# Mutating a minibinder against a cell division protein

The target was a cell division protein, or possibly one domain of it.

Target sequence: MALIHLETFIQAPAARCFDLSLNVDAHSQSLSKSHERPVAGVTSGMMKLGDTVTWEATHFGIRQHLTSEITVYKRPTRFTDEMVKGAFHEIKHSHEFVPQSEGTLMIDEFRFRAPLGVLGRLAEMLFLTQYMKKQLLIRNAYLKQTAEAEEVRAI

Starting minibinder: SRMRRINAAKARYSMRVFARVSERVFTSGKLTPEGERILRREFRGFRDALEVFSAKATDPGATDEEVDAARQEAGMRAMRAAIALDRNT

This is the structural model for those sequences.
Amino acid sequence: MALIHLETFIQAPAARCFDLSLNVDAHSQSLSKSHERPVAGVTSGMMKLGDTVTWEATHFGIRQHLTSEITVYKRPTRFTDEMVKGAFHEIKHSHEFVPQSEGTLMIDEFRFRAPLGVLGRLAEMLFLTQYMKKQLLIRNAYLKQTAEAEEVRAI
Amino acid sequence: SRMRRINAAKARYSMRVFARVSERVFTSGKLTPEGERILRREFRGFRDALEVFSAKATDPGATDEEVDAARQEAGMRAMRAAIALDRNT
């Protein structure tokens, strides 16, 4: 079991950060280099409690599918998505949005376990936590940039 | 150094586990010709990356950055091998 904790300050209201984080189209854009795109479930627009989406993406030079479900939904303060089908034994991603004086502190708690047999456990020991953290940082940079750009246009 | 001993141990463990998995997979009698071709390619890639990682981890002349890069490459190759195994067995 691996845990990644990230904190990102975003100069935008919590509700905007929350909504952008659940926007399927924004997610596709945030990880476009891995060719991540929705192929089933909610394929555009906003996800809500109980919604699923199946992502097709290229990781490690291999095309893969991962299906996630929104299992906790408390707008605009927090939501959780969990993998229901994919290459991992477990993925659980909790998102929290804490209002601050000049914006929002976005908190990510990302838990995963890679149970593709013993070779997957070797990958986790050698590489996978750092790889997953990198992907989350890329996503979060896009969300920050996008949310802050929208806020500037609204002034 | 302590990190070098840890990385050398990780490399040794990974090679031992991989050898057992490789033997079991290729003596199973369950592979199609195409599946076997794919798995031998991916397993060779992982083996080569593990050998580099092991060599770097035990080389006093290697930098920590070189050892870390070799470890990450071996891990990426382990993941590729795991996916190939799942898809072809």
């Amino acid at each position: 079991m691996a845990l990644i904790h990230l904190e990102t300050f975003i100069q935008a209201p919590a509700a905007r950060c929350f909504d952008l984080s659940l926007n399927v189209d924004a997610h596709s854009q945030s990880l476009s280099k891995s060719h991540e795109r929705p192929v089933a479930g909610v394929t555009s627009g906003m996800m809500k409690l109980g919604d699923t989406v199946t992502w097709e993406a290229t990781h490690f030079g291999i095309r893969q599918h991962l299906t996630s479900e929104i299992t906790v939904y408390k707008r605009p303060t927090r939501f959780t998505d969990e993998m229901v089908k994919g290459a991992f034994h477990e993925i659980k991603h909790s998102h929290e949005f804490v209002p601050q004086s000049e914006g929002t502190l976005m908190i990510d708690e990302f838990r995963f376990r890679a149970p593709l047999g013993v070779l997957g456990r070797l990958a986790e020991m050698l590489f996978l936590t750092q790889y997953m953290k990198k992907q989350l940082l890329i996503r979060n940079a896009y969300l920050k940039q996008t949310a802050e750009a929208e806020e500037v246009r609204a002034i | 150094s302590r990190m070098r001993r840890i990385n050398a141990a990780k490399a040794r463990y990974s090679m031992r586990v991989f050898a057992r998995v490789s033997e079991r997979v290729f003596t199973s009698g369950k592979l199609t010709p195409e599946g076997e071709r794919i798995l031998r390619r991916e397993f060779r890639g992982f083996r080569d990356a593990l050998e580099v990682f092991s060599a770097k981890a035990t080389d006093p002349g290697a930098t920590d950055e070189e050892v870390d890069a070799a470890r990450q490459e071996a891990g990426m190759r382990a993941m590729r091998a795991a996916i190939a195994l799942d898809r072809n067995t």

All structures and binding effects described here were computed, and none was measured.

## The target's F60 loop and leucine-rich helix

The first variant changed the binder's F to L at position 18 and R to H at position 80, and predicted binding was weaker. R80, in helix 3, had rested against the target's F60 and I62 and hydrogen-bonded to the F60 backbone. The shorter histidine made no lasting contact, and L18 lost phenylalanine's faint touch on target L119. Losing arginine's reach was a plausible cause, although the mutations were not tested separately.

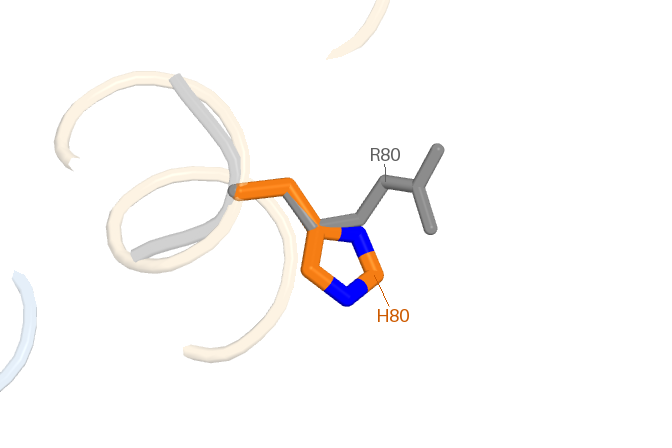
R to H at position 80, with the old binder laid onto the new pose and no target residue near enough to draw; close-ups show old side chains in gray, new ones in orange and target residues in blue. Here and below, any dashes link polar atoms that lie close in one sampled model; the description keeps to bonds found in a majority of the models.

Within the binder, changing K to L at position 10 and F to R at position 53 greatly decreased predicted affinity. L10 met the target's M125 and L126 as lysine had. F53 had leaned on target L126, which R53 only grazed, and a charged group was probably a poor substitute for a ring beside that leucine.

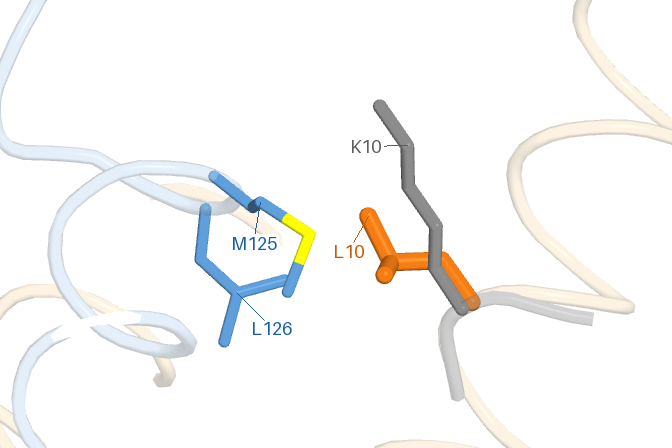
K to L at position 10, with target M125 and L126.

Given A to I at position 74 and A to M at position 78, the model expected sharply diminished binding. I74 pressed more closely on target L126, while M78 traded target L122 for L116 and kept A123. In helix 1, the binder's S14 and V17 lost target L122, and Y13 lost M125. The added bulk may have wedged the two proteins apart.

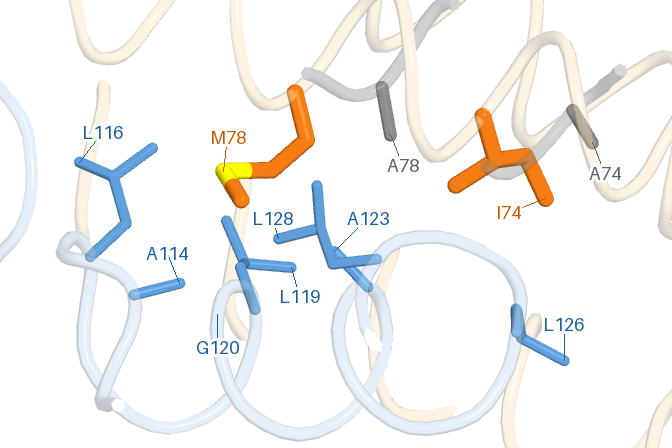
A to M at position 78 and A to I at position 74, with target residues including L116, A123 and L126.

Taken together, I to R at position 83 and L to F at position 85 appeared to disfavor binding in the model. Isoleucine had sat against target I62, whereas arginine merely brushed I62 and L116. F85 stayed as marginal to target L119 as leucine had been. The binder's R80 also lost its hydrogen bond and packing, suggesting a disturbance that spread along helix 3.

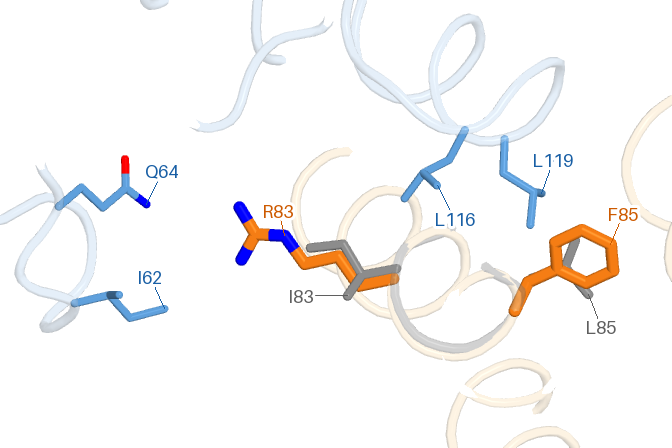
I to R at position 83 and L to F at position 85, with the old binder laid onto the new pose beside target I62, Q64, L116 and L119.

Predicted binding after F to Y at position 46 and M to P at position 76 was weaker. Y46 preserved the contact with target L122. M76 had bridged the target's F60 and F127, but proline reached only F127. Proline also lacks the backbone NH that helps hold a helix together, so it may have strained helix 3.

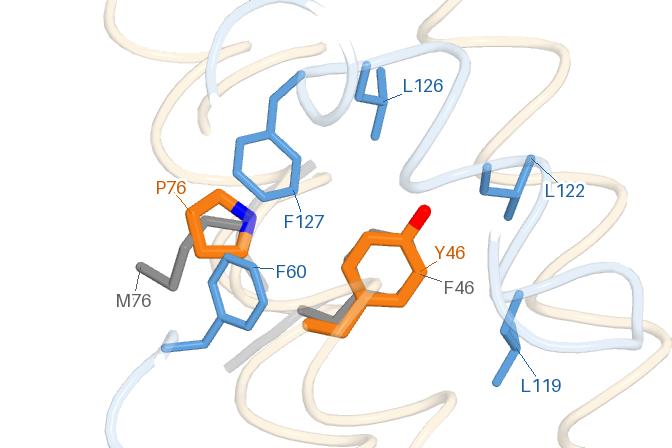
F to Y at position 46 and M to P at position 76, with target residues including F60, L122 and F127.

Changing K to N at position 10 and V to A at position 17 left predicted affinity about the same. N10 kept target M125 but let go of L126, and A17 only skimmed target V118 and L122, which valine had covered. The binder's F46 gained target L119, perhaps offsetting these losses. Neither mutation was retained.

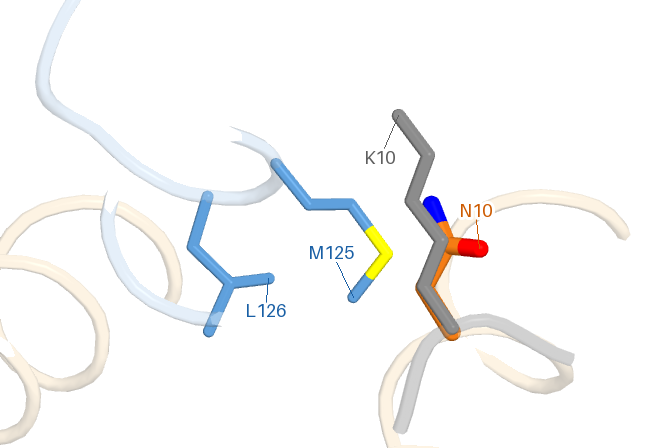
K to N at position 10, with target M125 and L126.

## The binder's third helix

Given D to N at position 59 and M to A at position 76, the model expected diminished binding. Position 59 lay in a binder loop and made no stable target contact with either residue. Alanine, like proline, kept target F127 but lost F60. Because alanine suits helices well, this pointed toward the missing methionine side chain, though an indirect effect of N59 remained possible.

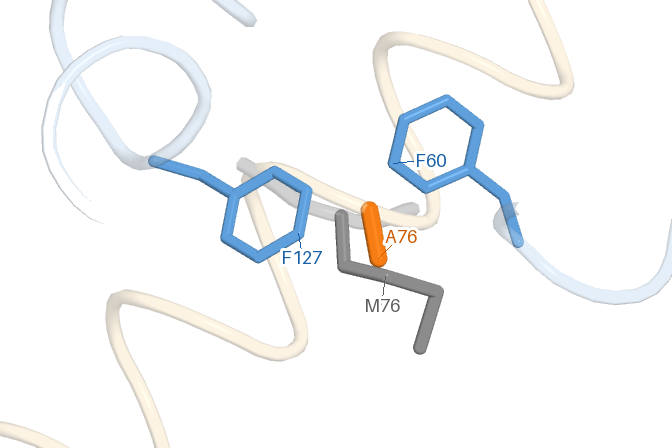
M to A at position 76, with target F60 and F127.

Taken on its own, I to Y at position 83 was predicted to disfavor binding. Tyrosine kept isoleucine's contact with target I62, reached L116 and formed a hydrogen bond to Q64. These additions did not explain the result, and showed that more contacts need not mean a better design. The starting design remained the parent sequence.

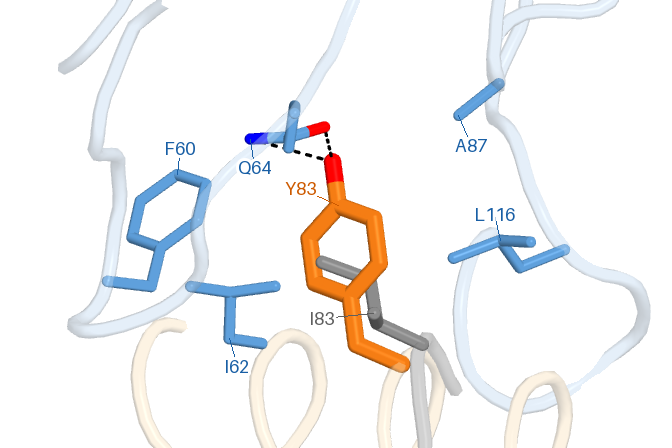
I to Y at position 83, with target residues including I62, Q64 and L116.

## Around the target's L119 and I62

Predicted binding after F to Y at position 43 was stronger. Both rings lay against target L119 from helix 2, and the new hydroxyl showed no hydrogen bond to the target. Elsewhere, the binder's F46 gained target L119 and M79 gained F88, while A82 lost L116. The benefit may have come from a subtle reseating of the nonpolar surfaces. This variant became the parent sequence.

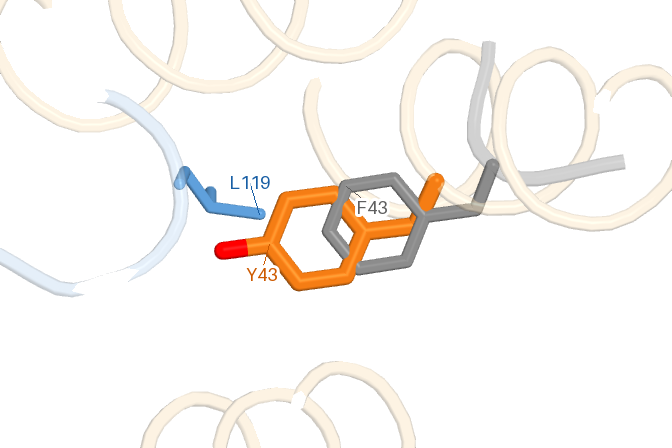
F to Y at position 43, with target L119.

Changing Y to V at position 43 and M to W at position 76 decreased predicted affinity. Valine, apparently too short, no longer reached target L119. Tryptophan still touched target F60 and F127, but the binder's S14 and A78 lost L122, and K10 lost L126. Either the missing ring or the added bulk could have shifted the fit.

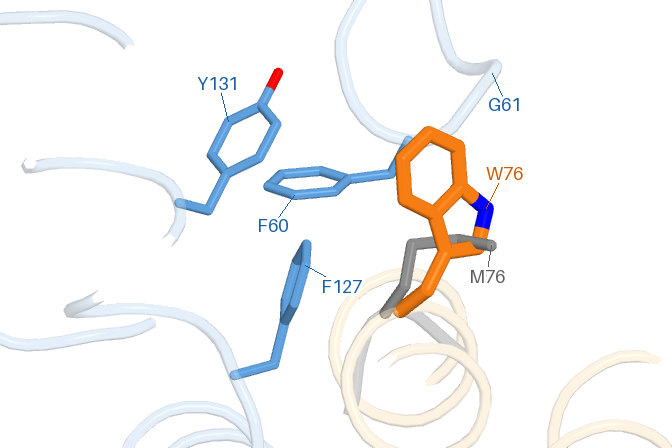
M to W at position 76, with target F60, G61, F127 and Y131.

Given V to L at position 17 and R to W at position 87, the model expected improved binding. In this parent sequence V17 had contacted target V118, and leucine met L122 instead. R87 had hydrogen-bonded to the backbone of target R63, whereas tryptophan lay against the target's I62 and A87. The binder's M79 also gained target A114 and A81 gained L119, though Y13 lost L122 and F53 loosened from L126. Wider nonpolar coverage may have outweighed the lost hydrogen bond, but neither mutation could be credited alone. Both joined Y43 in the parent sequence.

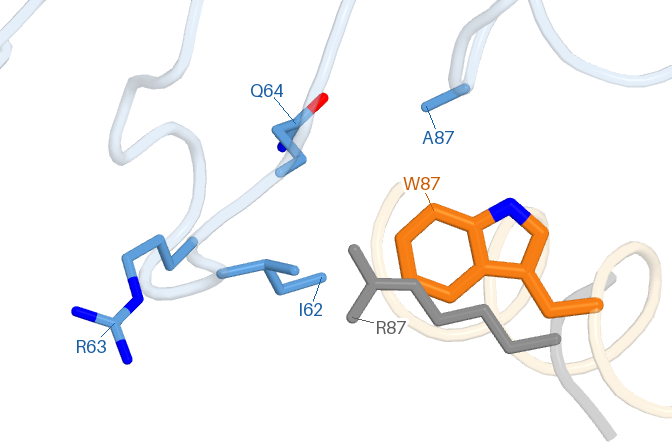
R to W at position 87, with target I62, R63, Q64 and A87.

## Beside the target's M125, L126 and F127

Taken on its own, F to A at position 53 was predicted to disfavor binding strongly. The model could not place this variant on the target with confidence, so its contacts were unknown. F53 had only grazed target L126 in the parent sequence, which suggested that the ring mattered for supporting the binder's own helices. Such a role would also fit the earlier result with arginine.

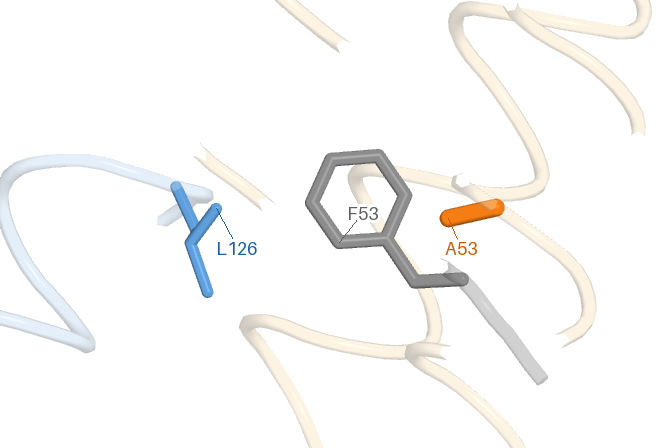
F to A at position 53, with target L126.

Predicted binding after Q to R at position 72 was much weaker. Glutamine had lightly touched the target's L126, F127 and Q130, while arginine settled against F127. Farther away, the binder's F18 and A81 lost target L119, and I83 lost F60. The longer, charged side chain may have tilted the binder, gaining a local contact at the expense of distant ones.

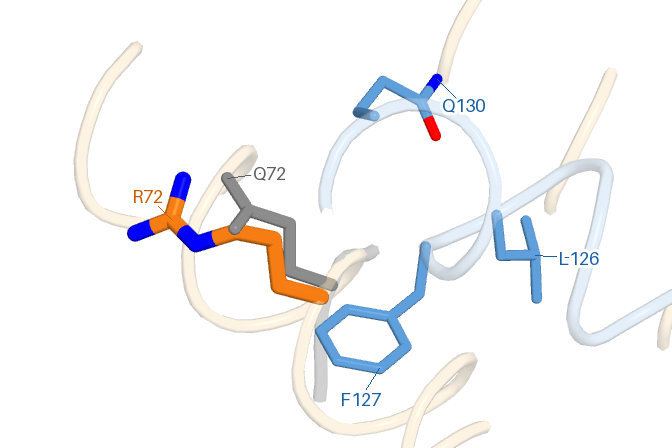
Q to R at position 72, with target L126, F127 and Q130.

Changing Y to Q at position 13 and A to P at position 78 greatly decreased predicted affinity. Y13 had covered target M125, and A78 had nestled against L122 and A123. No reliable arrangement of the complex emerged, so any explanation was tentative. Proline could have distorted helix 3, while glutamine removed an aromatic surface from helix 1.

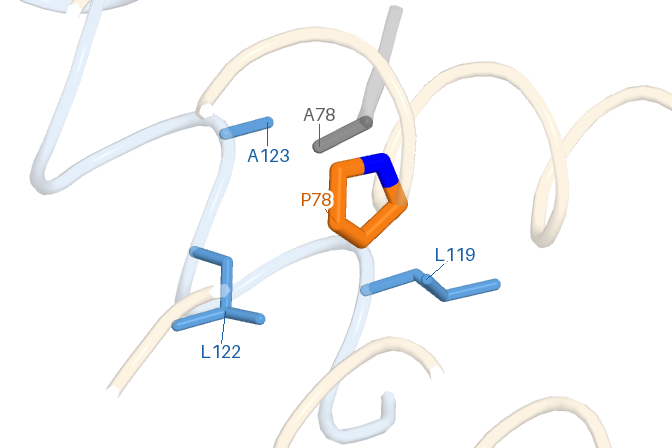
A to P at position 78, with the variant laid onto the earlier design's pose beside target L119, L122 and A123.

Given Y to Q at position 13 and M to I at position 76, the model expected severely diminished binding. Q13 kept only a faint touch on target M125. I76 still met target F60 and F127, but the binder's M79 lost A114 and L128. Both variants containing Q13 fared badly, as did all those replacing M76, so either mutation could have been responsible.

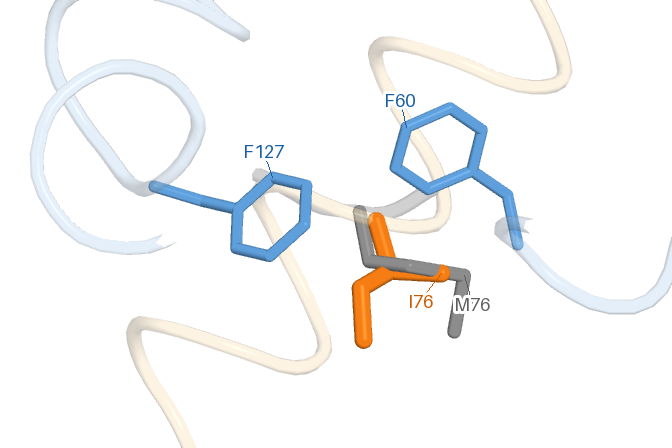
M to I at position 76, with target F60 and F127.

## Around the target's P115, L119 and L122

Taken together, F to H at position 46 and A to V at position 82 were predicted to disfavor binding strongly. F46 had spanned target L119 and L122, while the smaller, more polar histidine kept only L122. V82 touched target P115 and L119 as alanine had, though its branched side chain may have crowded them. A new hydrogen bond from the binder's R71 to target Q130 did not appear to compensate.

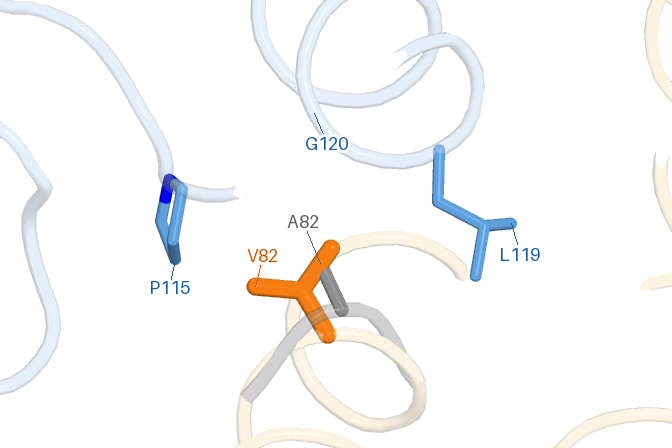
A to V at position 82, with target P115, L119 and G120.

Predicted binding after F to W at position 46 and A to F at position 78 was much weaker. W46 kept target L119 but lost L122. F78 also left L122, meeting target L119, G120 and A123, while the binder's Y43 lost L119 and M76 lost F127. As with methionine at position 78, the space seemed too tight for a large side chain, though tryptophan may have shared the blame.

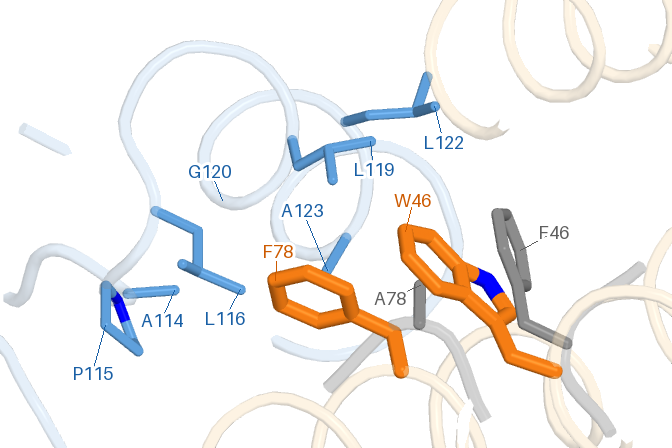
A to F at position 78 and F to W at position 46, with target residues including L119, G120, L122 and A123.

## What the target wants from a binder

The best design carried V to L at position 17, F to Y at position 43 and R to W at position 87. Its predicted binding was far stronger than that of the starting design, and its interface was modelled with confidence.

Final sequence: SRMRRINAAKARYSMRLFARVSERVFTSGKLTPEGERILRREYRGFRDALEVFSAKATDPGATDEEVDAARQEAGMRAMRAAIALDWNT

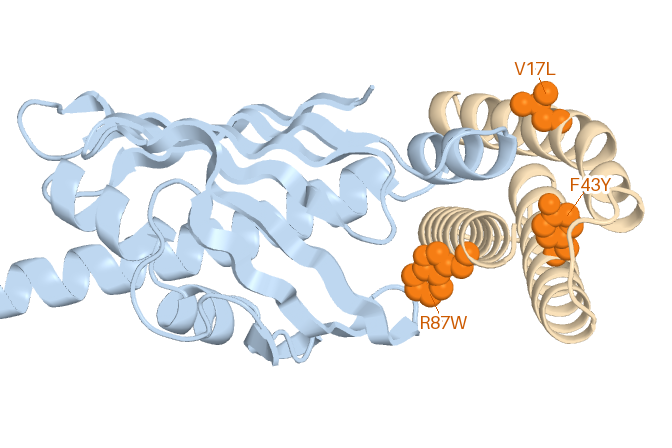
The final complex, with the target in pale blue, the binder in pale orange and the side chains that differ from the start as orange spheres.

The predictions favored a closely fitted, mostly nonpolar surface. Along the target's helix, they favored binder Y43 and F46 against L119, L17 and F46 against L122, and Y13 against M125, with small alanines at positions 78 and 82 where the proteins came close. On the neighboring loops and strand, they favored flexible methionines at binder positions 76 and 79, along with I83 and W87, covering the target's F60, I62, A87, F88 and F127. The binder's R71 and R80 combined packing with hydrogen bonds to the backbones of target L126 and F60, respectively.

The clearest things to avoid, each tested alone, were alanine at binder position 53, arginine at 72 and tyrosine at 83. With less certainty, because the mutations came in pairs, the predictions also argued against proline in helix 3, bulk at 78 or 82, and replacing Y13, F46, M76 or R80. Overall, they favored extending nonpolar coverage while preserving the existing fit.